The target was a predicted HD superfamily hydrolase from Deinococcus. Its site was a patch of helices and flanking loops, where hydrophobic side chains lay among histidines and other polar groups.

Target sequence: MLASNLARPPAHDAWIQLYSGVAFDLLNPDPATIHPQDIAVALSRQPRFGGHTLRPYSVAQHSLVVAHLLQITGHGPAVVLQGLLHDATEAFVVDVPRPLKALLPEYRVIEDRVWRAVAARFDLPAELGPAVKWADEEALLHEAHHLLPGGPNGWGGVPELRAPAVLRLTMHEEQARAQFLRRLAELTGEVAA

Starting minibinder, 63 residues: MADSEDDEDLDDWQLFLRLISAYVVKLYGGKKASEPPGKIDYSQVAEVTGMTVEELKALAAAF

The predicted pose of the binder on its target:
Amino acid sequence: MLASNLARPPAHDAWIQLYSGVAFDLLNPDPATIHPQDIAVALSRQPRFGGHTLRPYSVAQHSLVVAHLLQITGHGPAVVLQGLLHDATEAFVVDVPRPLKALLPEYRVIEDRVWRAVAARFDLPAELGPAVKWADEEALLHEAHHLLPGGPNGWGGVPELRAPAVLRLTMHEEQARAQFLRRLAELTGEVAA
Amino acid sequence: MADSEDDEDLDDWQLFLRLISAYVVKLYGGKKASEPPGKIDYSQVAEVTGMTVEELKALAAAF
Repeated sequence: MLASNLARPPAHDAWIQLYSGVAFDLLNPDPATIHPQDIAVALSRQPRFGGHTLRPYSVAQHSLVVAHLLQITGHGPAVVLQGLLHDATEAFVVDVPRPLKALLPEYRVIEDRVWRAVAARFDLPAELGPAVKWADEEALLHEAHHLLPGGPNGWGGVPELRAPAVLRLTMHEEQARAQFLRRLAELTGEVAA
Repeated sequence: MADSEDDEDLDDWQLFLRLISAYVVKLYGGKKASEPPGKIDYSQVAEVTGMTVEELKALAAAF
């Protein structure tokens, strides 16, 4: 039984309970039910690469790297926020790998609706620009170097990495959640919930 | 010996951010601001890496 004591669920069955107790409607996502803490908790527990990395590594950590890359390349808070939240739909519908998404056209429709609700909640554009796409790809190269068993072979490599061959990139879930919330609060001007 | 006193000031996450910031300066430091990645914020990279702005500009091969 999903918890309905905090919010009345929709009449249909396509809803999930979030960490806050919200009954989140997957068919008609409501921006007013999207809260920073629910995103941060879920993304800090969501594995990158389907969990096939040498060490645990979360979507929240990835989002922090993307935001960092945008910040050091001179983009303002609005673009940095787009980077921080570019994978925020995964807090609601989980990360589905691209080959599997190709087999699930209705998942793509649902994910797009959730994105539009996230974008409305945080005043983001419906389409993310090339800077966010660059930062996401750049983060991937570095993450692959440290997190995948073969490193980034064939992905271009990162020639200046002088650290141990594989950095652990360990960040406990509570740390990742707290850092994600702090960055989100800084970029939106909202008090962390 | 990963837990020496000197290593306690830079965990792997912080070292990772330091390395990717220096890499971005080296590879993209001469790029036009209107193209991805954009215009490097040398003061922020200096803070992350512990390098001076002058050192970072030299790394970017701006000379």

The binder laid its first helix across the site, with Trp13 against the target's Val65 and Met171, Phe16 and Ile20 against its His142, and Tyr28 against its Trp134. The following loop and second helix met the target around Ile72. None of these binders was made or assayed; every structure and binding effect was computed. Each round began from the best design so far, which we'll call the template.

## Round 1: Ala62

Ala62 to Gln, in the binder's third helix, was predicted to be advantageous and entered the template. Alanine had made no lasting contact, whereas the longer glutamine reached the target's Pro164. That reach may have helped, although the binder's distant Pro36 let go of the target's Pro130 and Trp134.

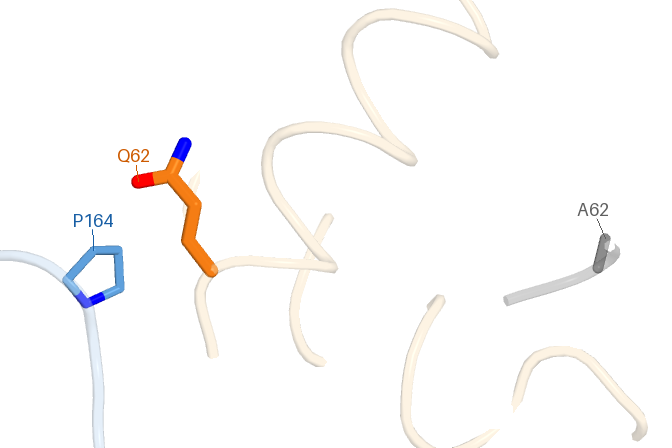
Ala62 to Gln, with the old binder overlaid on the new pose, shows the old side chain in gray, the new in orange and the target's Pro164 in blue. Throughout, dashed lines are the polar contacts of just the one model drawn; the text follows the consensus of the predictions, so the two can differ.

## Round 2: Asp41 and Gln62

Asp41 to Glu, in the loop, and Gln62 to His were predicted to be tolerated, with no real gain, so the template stayed. Histidine rested on the target's Pro164 as glutamine had. Glu41 lost a backbone hydrogen bond to the target's Ile72, perhaps offset by new packing from the binder's Ile40 and Val48.

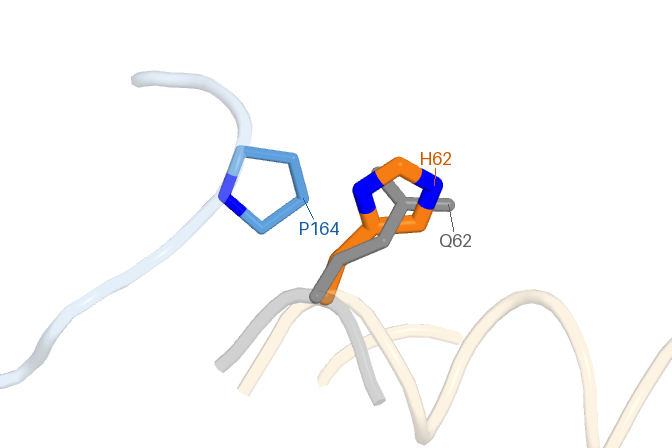
Gln62 to His is shown beside the target's Pro164.

## Round 3: Phe16 and Val45

Phe16 to Thr, with Val45 to Leu in the second helix, ranked far lower. Phe16 had nestled among the target's Val65, His142, His146 and Leu169, while Val45 had touched its Ile72. The edited binder could not be placed reliably. A small, polar threonine probably could not replace the ring, though the edits were not separated.

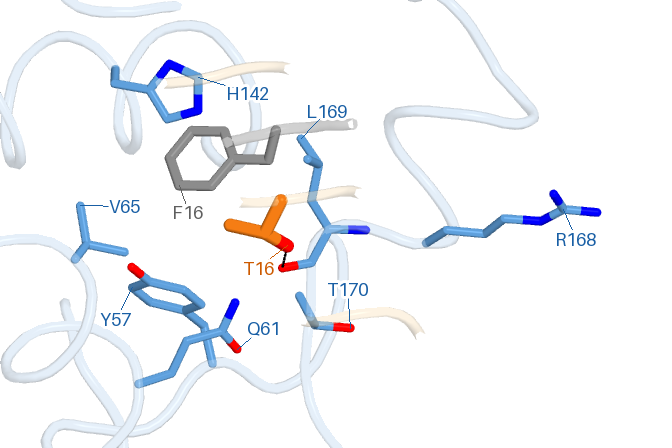
Phe16 to Thr appears with target residues including Val65, His142 and Leu169.

## Round 4: Phe16

Phe16 to Leu alone made the design far less likely to bind, by the model. Leucine left the ring's partners for the target's Gln61, and the binder's Asp12 lost its hydrogen bond to the backbone of the target's Arg168. Hydrophobicity was apparently insufficient: a pocket lined with histidines may prefer a broad, flat ring.

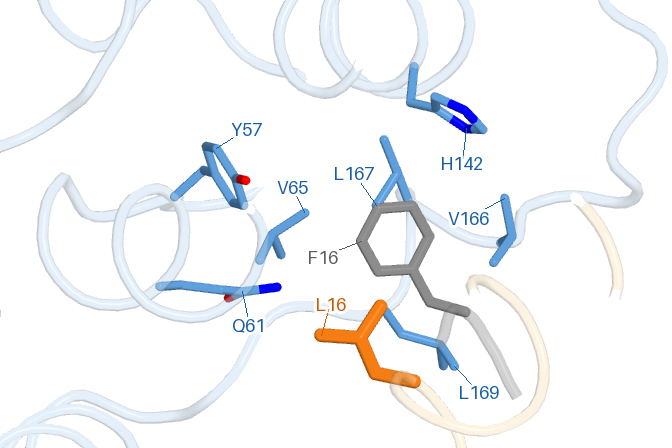
Phe16 to Leu is drawn near the target's Gln61, Val65, His142 and Leu169.

## Round 5: Leu17 and Leu59

Together, Leu17 to Tyr and Leu59 to Ile were predicted to be severely damaging. Tyr17 kept leucine's contact with the target's His68 and added Val65, but the binder's Trp13 came away from that valine, suggesting crowding. Position 59, in the third helix, had no stable contact either way, so its share was unclear.

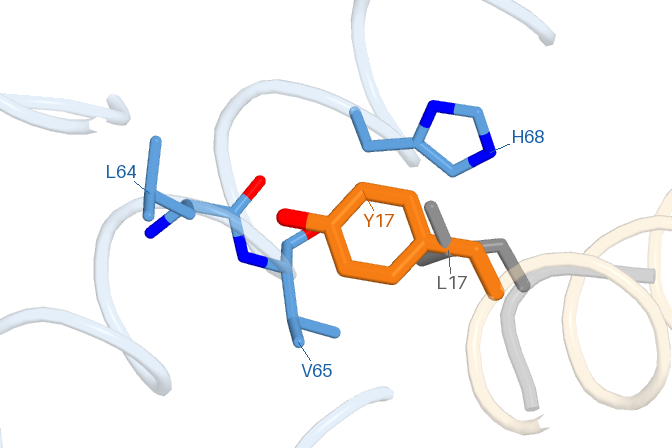
Leu17 to Tyr appears beside the target's Leu64, Val65 and His68.

## Round 6: Leu19

With Leu19 to Ala, in the first helix, the design ranked much lower. Leucine had leaned on Pro164 and Leu167 in a target loop. Alanine held neither, and the binder shifted, its Tyr23 leaving the target's Glu138 and Leu141. The leucine's nonpolar bulk seemed to help seat the helix.

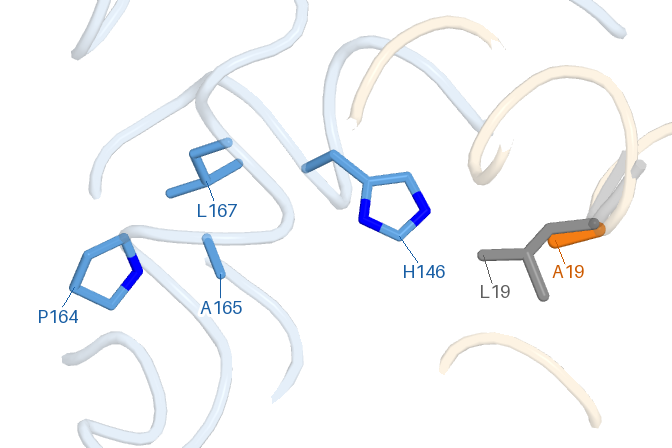
Leu19 to Ala is shown with the target's His146, Pro164, Ala165 and Leu167.

## Round 7: Asp9 and Leu59

Asp9 to Glu, early in the first helix, and Leu59 to Ile left the design less likely to bind, by the model. Neither position engaged the target consistently before or after, and the mixed changes elsewhere offered no clear explanation.

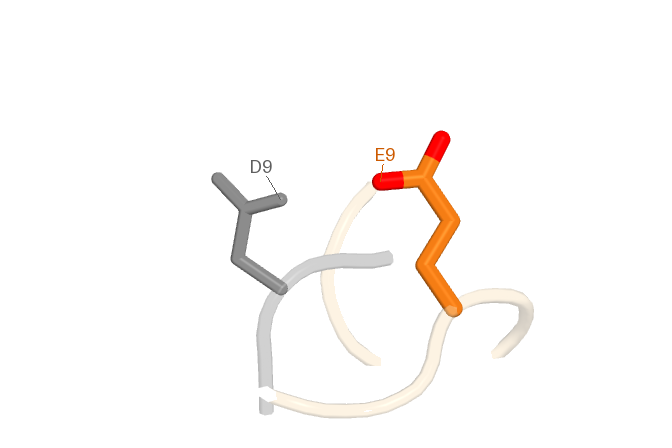
Asp9 to Glu is shown with the old binder overlaid on the new pose and no target residue near enough to draw.

## Round 8: Tyr28 and Gln44

Tyr28 to His and Gln44 to Gly were predicted to be highly damaging as a pair. Tyrosine had both packed against and hydrogen-bonded to the target's Trp134, which the shorter histidine only grazed. Glycine gave up Gln44's hydrogen bond and packing with the target's Gln71, and may have loosened the second helix. Either loss could have mattered.

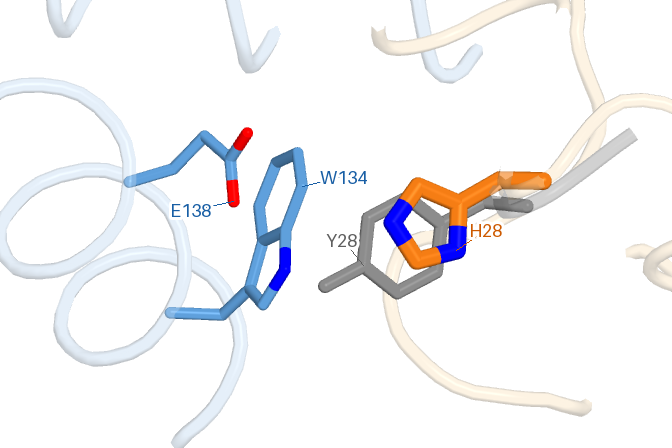
Tyr28 to His is drawn with the target's Trp134 and Glu138.

## Round 9: Leu19 and Pro37

Combining Leu19 to Ile with Pro37 to Lys gave a design that ranked lower. Isoleucine, which branches nearer the backbone, kept the target's Leu167 but missed Pro164. In the loop, lysine traded packing on the target's Thr73 for a backbone hydrogen bond to it. A poorer fit at position 19 would agree with the alanine result, though it was not isolated here.

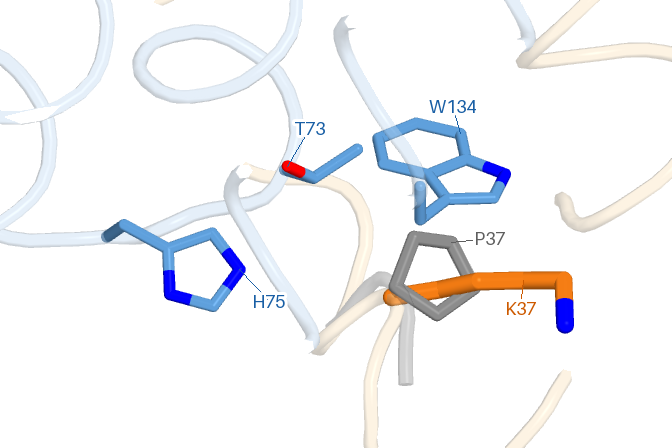
Pro37 to Lys appears near the target's Thr73, His75 and Trp134.

## Round 10: Tyr23 and Tyr28

After Tyr23 to Phe and Tyr28 to Arg, the design was far less likely to bind, by the model. Tyr23 had lain against the target's Glu138, Leu141, His142 and Leu161, and Tyr28 against its Trp134. No dependable binding arrangement emerged, leaving open whether the lost hydroxyl or the exchange of a ring for a charge mattered more.

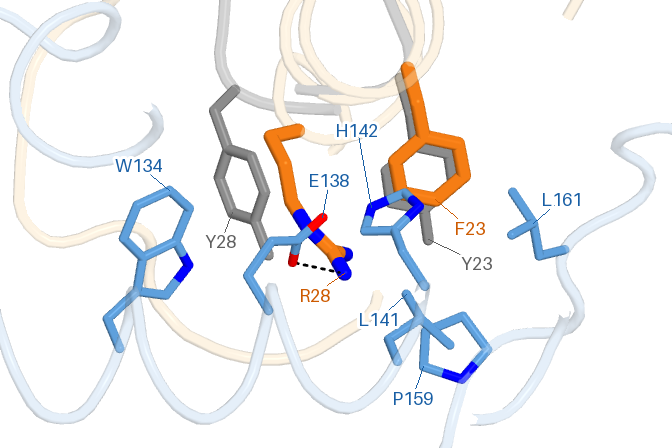
Tyr23 to Phe and Tyr28 to Arg are shown with the target's Trp134, Glu138, Leu141, His142 and Leu161.

## Round 11: Tyr23 and Pro37

Tyr23 to His with Pro37 to Thr ranked lower. Histidine formed hydrogen bonds to the target's Glu138 and His142 but stopped packing against Glu138 and Leu141. Threonine kept the target's Trp134, while its backbone hydrogen bond moved from His75 to Thr73. The new polar contacts may not have repaid the lost packing.

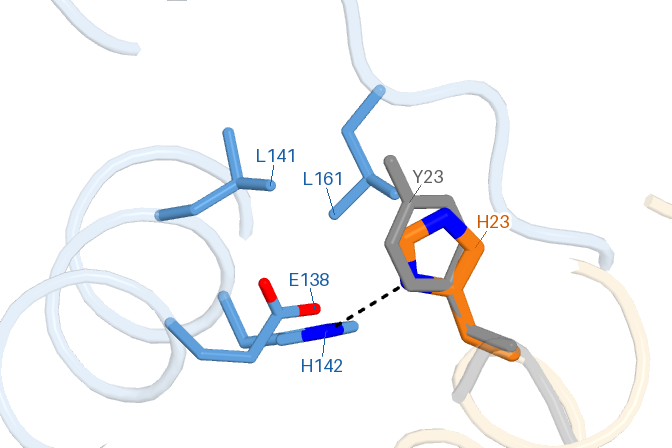
Tyr23 to His is drawn among the target's Glu138, Leu141, His142 and Leu161.

## Round 12: Phe16 and Ile20

Phe16 to Leu, now paired with Ile20 to Val, was predicted to be very damaging. Leu16 again met the target's Gln61, and the smaller Val20 kept the target's Leu69 but exchanged His142 for His68. The binder shifted. Since Leu16 had been so costly alone, valine's part remained uncertain.

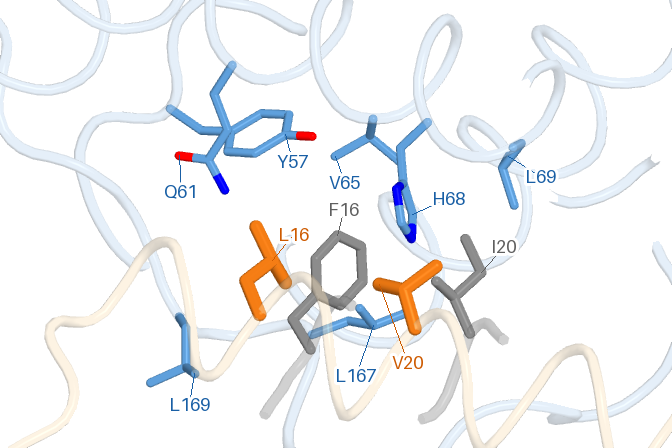
Phe16 to Leu and Ile20 to Val appear with the target's Gln61, Val65, His68 and Leu69.

## Round 13: Asp41 and Phe63

The design carrying Asp41 to Phe and Phe63 to Gln ranked far lower. Phe41 preserved the backbone hydrogen bond to the target's Ile72 and added packing there. At the binder's tip, however, glutamine lost the ring's hold on the target's Ala163 and Pro164. That loss may have outweighed the gain.

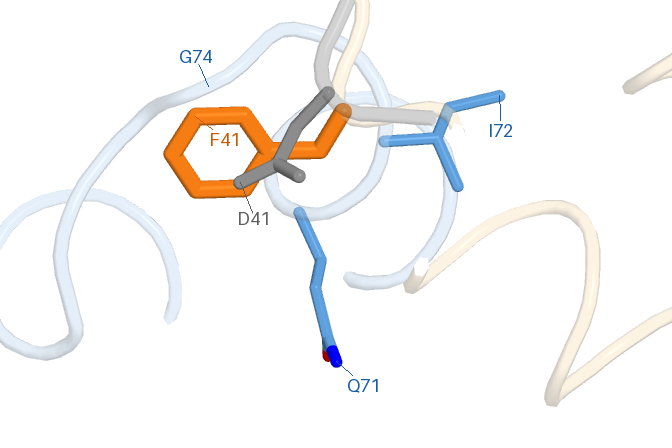
Asp41 to Phe is shown beside the target's Gln71, Ile72 and Gly74.

## Round 14: Asp12 and Pro36

Asp12 to Glu and Pro36 to Glu, made on the template from round 1, were predicted to be advantageous, and both were kept. Glu12 gave up packing on the target's Leu167 and Arg168, but retained the hydrogen bond to that arginine's backbone and added a salt bridge, plausibly through its longer reach. Glu36 touched the target's Pro130, where proline had lacked a lasting contact. Either edit could have supplied the benefit.

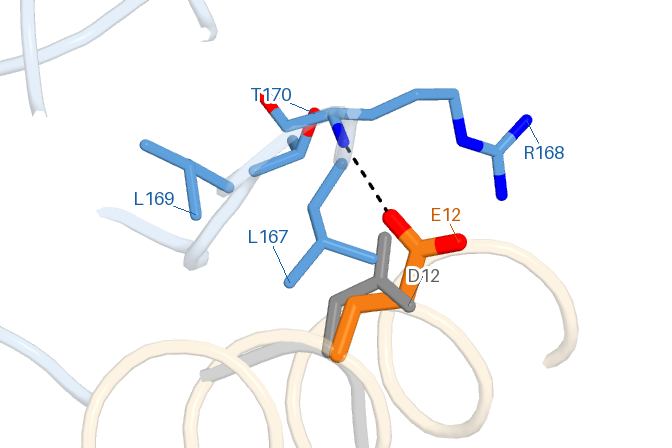
Asp12 to Glu is drawn with the target's Leu167, Arg168, Leu169 and Thr170.

## Round 15: Pro37 and Gln44

Pro37 to Val and Gln44 to Thr made the design more likely to bind, by the model, and joined the template. Valine still lay against the target's Thr73 and Trp134, while the backbone hydrogen bond to His75 passed to the binder's Glu36. Thr44 lost the hydrogen bond to the backbone of the target's Gln71. Removing proline may have let the loop settle, as the binder's Glu35 now reached the target's Pro130, but neither edit was tried alone.

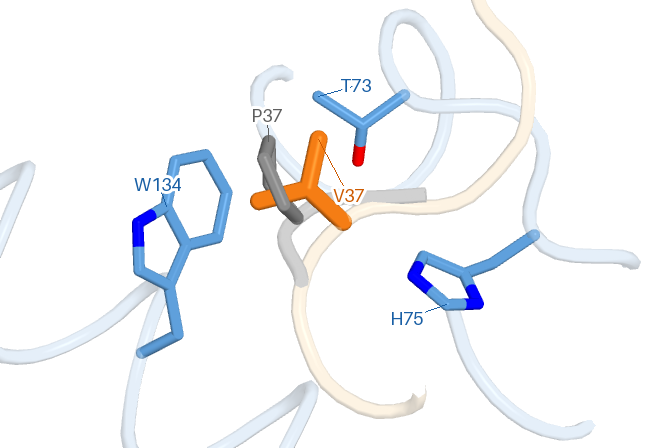
Pro37 to Val appears beside the target's Thr73, His75 and Trp134.

## What the predictions favored

The best design carried Glu12, Glu36, Val37, Thr44 and Gln62, and ranked far higher than the start, with a confidently predicted interface.

Final sequence: MADSEDDEDLDEWQLFLRLISAYVVKLYGGKKASEEVGKIDYSTVAEVTGMTVEELKALAAQF

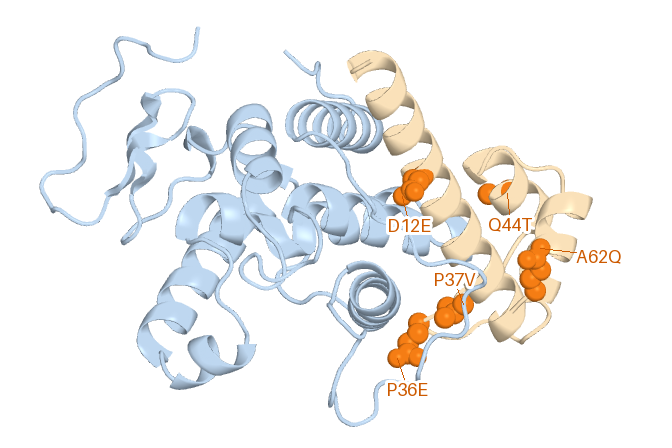
The final complex shows the target in pale blue, the binder in pale orange and side chains changed from the start as orange spheres.

The predictions favored a first helix with a large, closely fitting hydrophobic face. The clearest needs were an aromatic ring at position 16, between the target's Val65 and His142, and leucine at 19, spanning its Pro164 and Leu167. Paired edits gave weaker support for keeping Leu17, Tyr23, Tyr28 and Phe63, while the case for Trp13 and Ile20 rested on their contacts.

Gains came at the edges: glutamine at 62, glutamates at 12 and 36 together, and valine at 37 with threonine at 44. For this target, the predictions favored adjusting that rim while avoiding smaller or more polar replacements for the central rings and leucines, even when these offered new hydrogen bonds.